The target was a bacterial protein containing a response regulatory domain. Its site combined acidic loops, an exposed helix face and a neighbouring hydrophobic patch.

Target sequence: MQDDKLILIVEDSDDDYYATLRAFKKDGNLSNPLKRCEDGQEALEYLNEPWSEEHLKPAIILLDLNLPGLDGRHVLKKIKQDRRFSNIPVVVLTTSDDEKDIAECYELGANTYIQKPVKLDSLFEAIQKLKDYWFQIAILPKGD

Starting antibody Fv: VH: QVQLVQSGAEVKKPGSSVKVSCKASGGFTDDNAVSWVRQAPGQGLEWMGGIYYIDSKINYAQKFQGRVTITADESSAYMELSSLRSEDTAVYYCATRAVVGMTFIINYWGQGTLVTVSS VL: DIQMTQSPSTLSASVGDRVTITCRASQNINDDVAWYQQKPGKAPNLLIYKASNLQTGVPSRFSGSGSGTEFTLTISSLQPDDLATYYCQQLRRHRTFGQGTKVEVK

All structures and binding effects described here were predicted, and none were measured. Numbering runs sequentially along each chain; antibody residues are marked heavy or light, and unmarked residues are the target's.

Initially, heavy Y52, I54, D55, K57 and F104 surrounded Y18, while heavy V99 and M102 reached L120 and L123, respectively. Salt bridges joined light R92 to D12, light R93 to E38, light R95 and heavy R97 to D15, and heavy D31 to R22. Each variant was compared with its parent, the best design so far.

## Variant 1

Heavy D31H with light D32R and R93L had a strongly negative predicted effect. The complex could not be modelled reliably, so the new contacts were unknown. Removing the charges that had paired with R22 and E38 may have contributed.

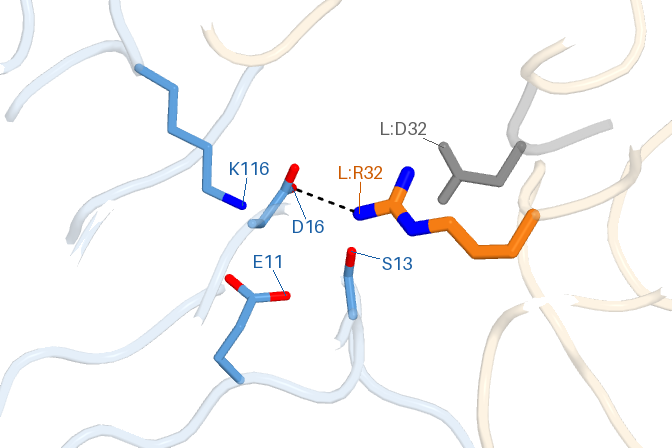
Light D32R near S13 and D16, with the old side chain gray, the new one orange and target residues blue. Dashes in these pictures mark polar contacts in a single prediction; only those that persist from model to model count as bonds in the text.

## Variant 2

For heavy V99L and G101E with light N30V, the predicted effect was positive, and this variant became the parent. Valine at heavy 99 had touched only L120; the longer leucine also reached A19 and R22. Heavy E101 stayed peripheral and light V30 made no lasting contact, so fuller packing was a plausible, unproven cause. Elsewhere, light H94 gained a backbone hydrogen bond to D14, and heavy R97 lost its bridge to D15.

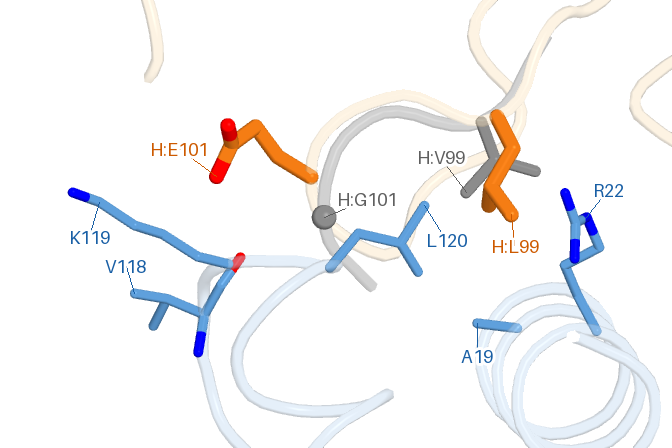
Heavy V99L and G101E beside A19, R22, V118, K119 and L120.

## Variant 3

Heavy Y52F with light H94Y and R95S was predicted to be neutral, leaving the parent in place. Phenylalanine still lay against Y18 and added D14, and the backbone bond from light 94 survived. Serine gave up the salt bridge to D15, but heavy R97 regained its own, perhaps compensating.

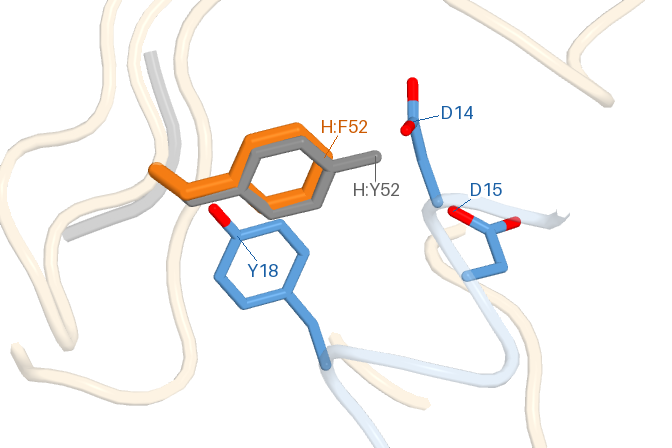
Heavy Y52F with D14, D15 and Y18.

## Variant 4

Combining heavy F104H with light K50V and R93Q gave a negative predicted effect. The smaller, more polar histidine lost phenylalanine's hold on D15 and Y18. Glutamine touched D12 but replaced the E38 salt bridge with a hydrogen bond to that residue's backbone. Either loss could have mattered, whereas light K50 had only grazed D16.

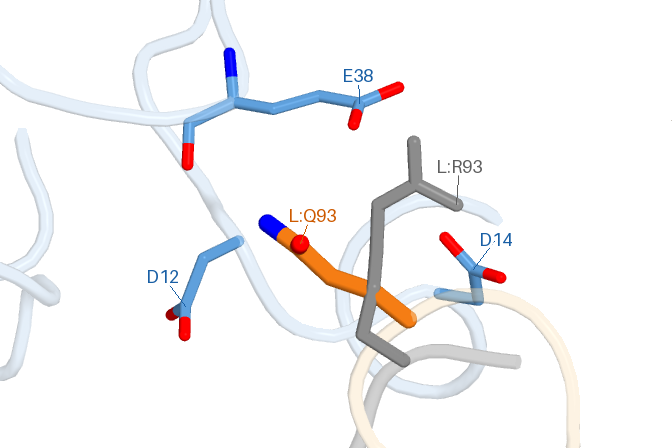
Light R93Q among D12, D14 and E38.

## Variant 5

The predicted effect of heavy L99I and M102F with light V30N was negative. Isoleucine kept leucine's partners, and phenylalanine added D16 and K116 to methionine's A19 and L123. Light H94 lost its bond to D14, but otherwise the contacts offered little explanation.

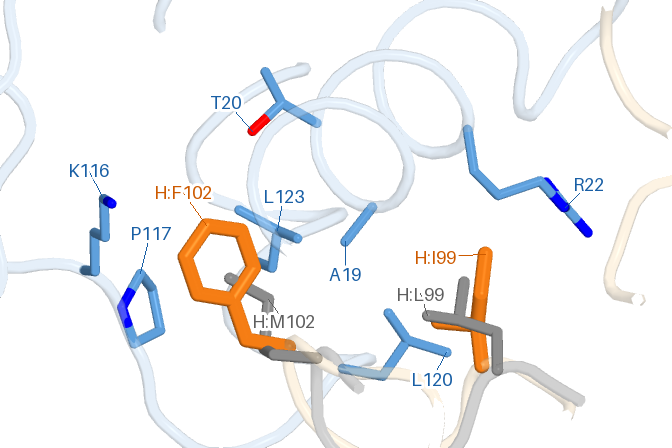
Heavy M102F and L99I near A19, R22, K116, L120 and L123.

## Variant 6

Heavy Y52H, K57R and L99A together were negative in the prediction. Alanine made a backbone hydrogen bond to R22 but lost leucine's packing, probably for lack of reach. Heavy 57 left Y18 for a salt bridge with E38, close to the like-charged R36, and heavy F104 came away from D15 and Y18.

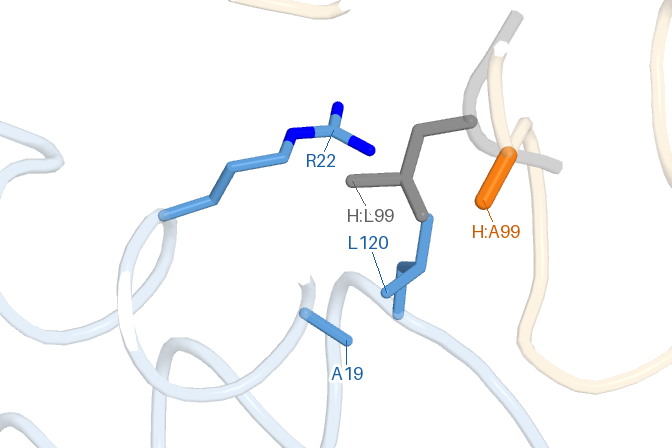
Heavy L99A facing A19, R22 and L120.

## Variant 7

Heavy D55F and F104D with light R93K produced a large negative predicted effect. Both heavy positions lost Y18, including the hydrogen bond from heavy D55. Aspartate at heavy 104 found no stable partner, plausibly because D15 repelled it. Lysine preserved the E38 bridge, making the heavy edits the likelier causes.

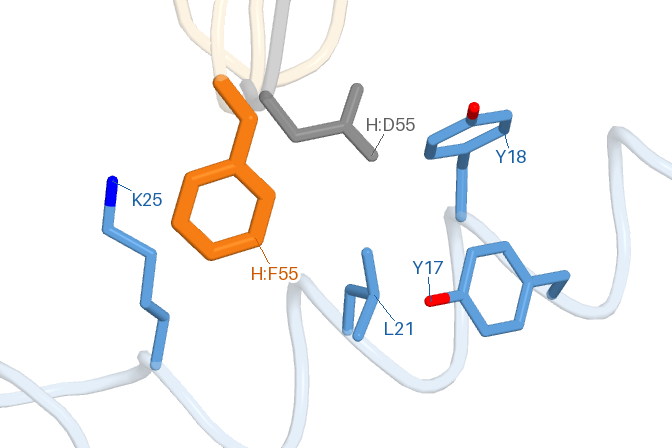
Heavy D55F alongside Y18, L21 and K25.

## Variant 8

With heavy F28I, A98P and L99F, the predicted effect was negative. Phenylalanine at heavy 99 retained A19 and L120 but lost R22, suggesting that a flat ring fitted less well than leucine. The other two positions stayed off the target, although proline could have constrained CDR-H3.

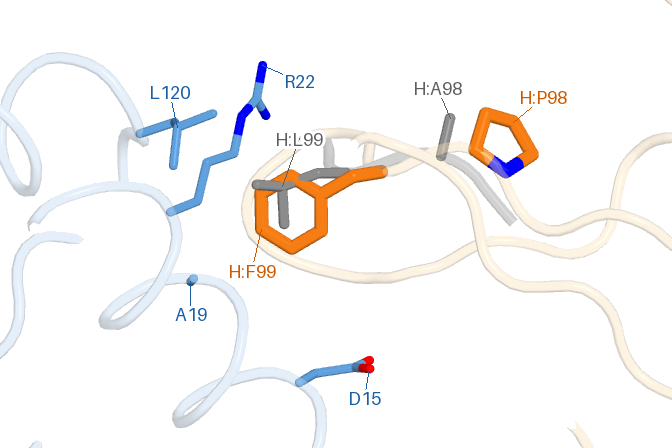
Heavy L99F and A98P with D15, A19, R22 and L120.

## Variant 9

Heavy Y52F with light V30L and L91S left predicted binding about the same, and the edits were not kept. Light L30 reached N66, light 91 still only brushed D15, and heavy T103 gained a hydrogen bond to D15, all without net benefit. Phenylalanine again maintained Y18 packing, suggesting that the heavy Y52 hydroxyl was dispensable.

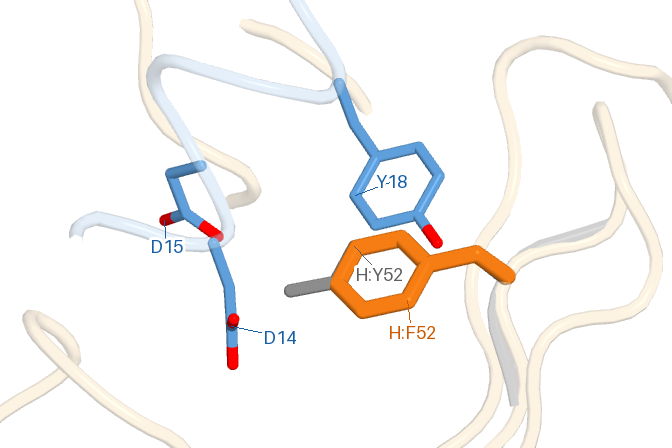
Heavy Y52F next to D14, D15 and Y18.

## Variant 10

The prediction for heavy I54Y, E101W and M102Y was strongly negative. Isoleucine had spanned Y18, L21, R22 and K25, whereas its replacement held only R22. Heavy 102 left the nonpolar A19 and L123 for D16. New hydrogen bonds to the backbone of P117 and V118 apparently could not repay the lost helix packing.

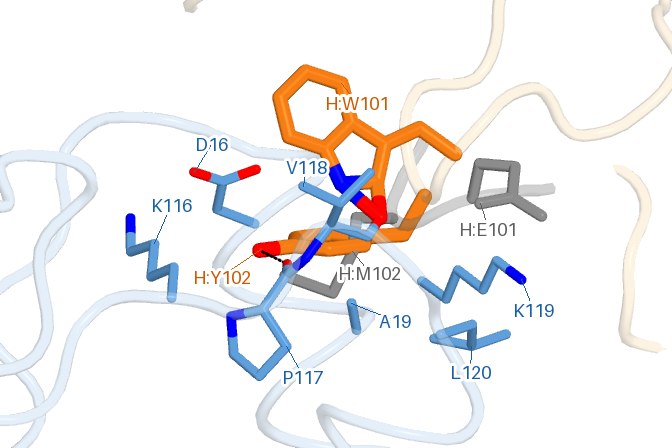
Heavy M102Y and E101W near D16, A19, P117 and V118.

## Variant 11

Heavy I54R and N59W with light R95K had a sharply negative predicted effect. Arginine lost the packing against Y18, L21 and K25 and placed a positive charge beside R22, a likely repulsion. Heavy 59 stayed out of contact and lysine kept the D15 bridge, pointing toward heavy 54 as the cause.

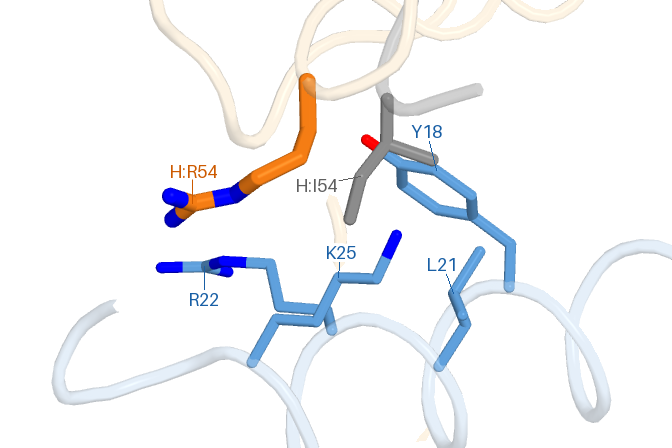
Heavy I54R opposite Y18, L21, R22 and K25.

## Variant 12

For heavy I54Q and L99M with light R92Y, the predicted effect was large and negative. Glutamine lost Y18 and K25, while methionine kept leucine's partners. Tyrosine preserved most contacts at light 92 but, being uncharged, exchanged the D12 salt bridge for a hydrogen bond. Lost packing and lost charge pairing may both have contributed.

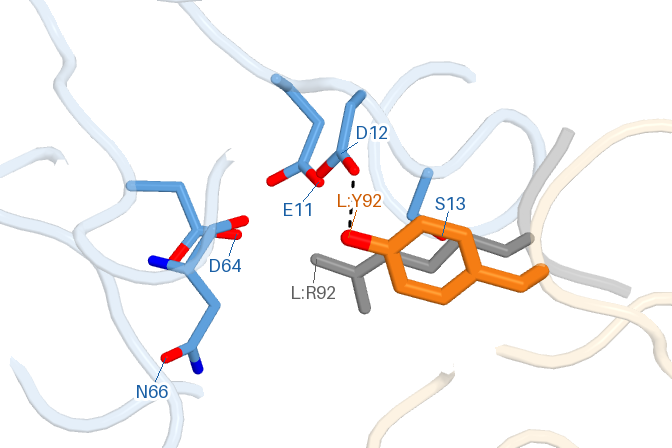
Light R92Y beside D12, S13, D64 and N66.

## Variant 13

Heavy Y52N, I54V and D55T gave a strongly negative prediction. No dependable binding geometry emerged, so contacts could not be compared. All three original CDR-H2 residues had rested against Y18, and changing them together may have dismantled its seat.

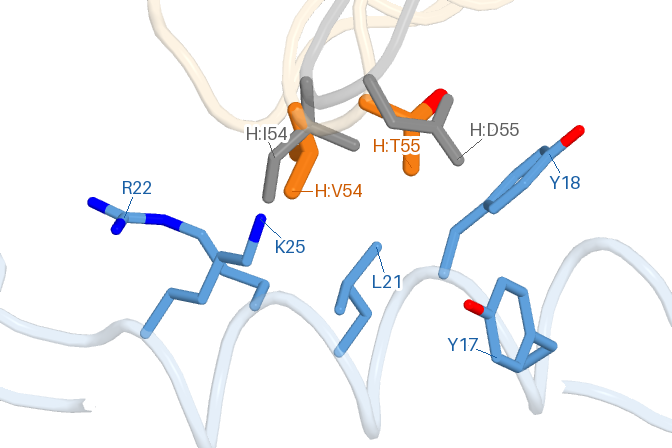
Heavy I54V and D55T with Y18, L21, R22 and K25.

## Variant 14

Heavy I58A and F104Y with light L91T had a positive predicted effect and were carried forward. Tyrosine kept the ring against D15 and Y18, along with the backbone hydrogen bond to D15. Heavy 58 remained off the target, light 91 still skimmed D15, and heavy K57 lost Y18. These contacts did not explain the gain or single out an edit.

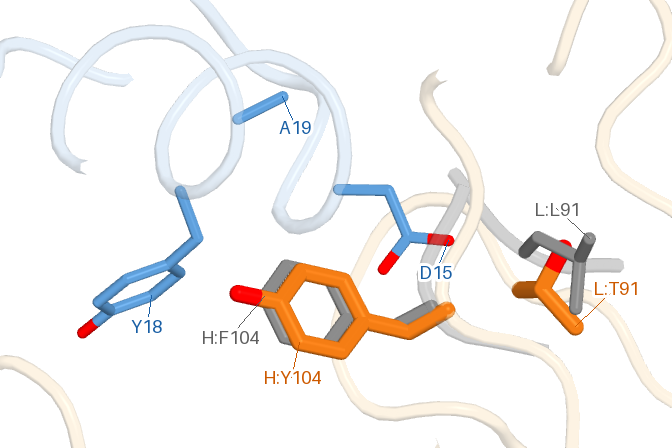
Heavy F104Y and light L91T near D15, Y18 and A19.

## The final design

Variant 14 was the best overall, with predicted binding far better than the start and a confidently modelled interface. It carried heavy V99L and G101E and light N30V from variant 2, plus heavy I58A and F104Y and light L91T.

Final sequence: VH: QVQLVQSGAEVKKPGSSVKVSCKASGGFTDDNAVSWVRQAPGQGLEWMGGIYYIDSKANYAQKFQGRVTITADESSAYMELSSLRSEDTAVYYCATRALVEMTYIINYWGQGTLVTVSS VL: DIQMTQSPSTLSASVGDRVTITCRASQNIVDDVAWYQQKPGKAPNLLIYKASNLQTGVPSRFSGSGSGTEFTLTISSLQPDDLATYYCQQTRRHRTFGQGTKVEVK

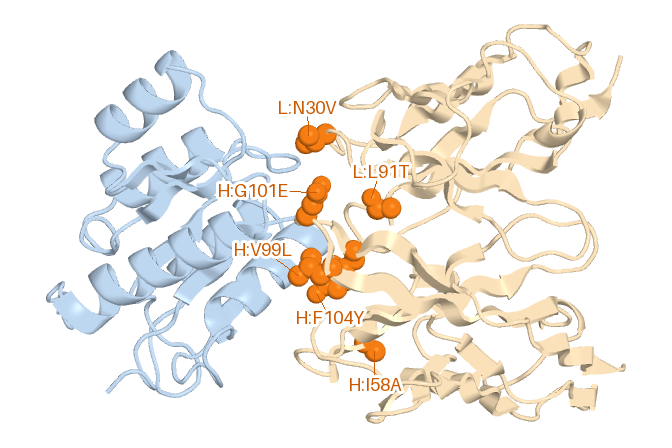
The whole final complex, with the target pale blue, the binder pale orange and side chains that differ from the start as orange spheres.

## What the predictions favored

Because edits always came in groups, these preferences were inferences. Around Y18, the predictions favored tyrosine or phenylalanine at heavy 52 and 104, isoleucine at heavy 54, and a hydrogen-bonding aspartate at heavy 55. On the adjoining patch, they favored leucine at heavy 99, spanning A19, R22 and L120, and flexible methionine at heavy 102, reaching A19 and L123.

The acidic surface suited arginines at light 92 and 93, paired with D12 and E38, while heavy D31 complemented R22. Light R95 appeared replaceable when heavy R97 engaged D15 instead.

The changes to avoid were replacing heavy I54, which always accompanied a large predicted loss, putting histidine or aspartate at heavy 104, and introducing aromatic rings at heavy 99 or 102. Overall, the predictions favored preserving close helix packing and complementary charges over adding contacts at the rim.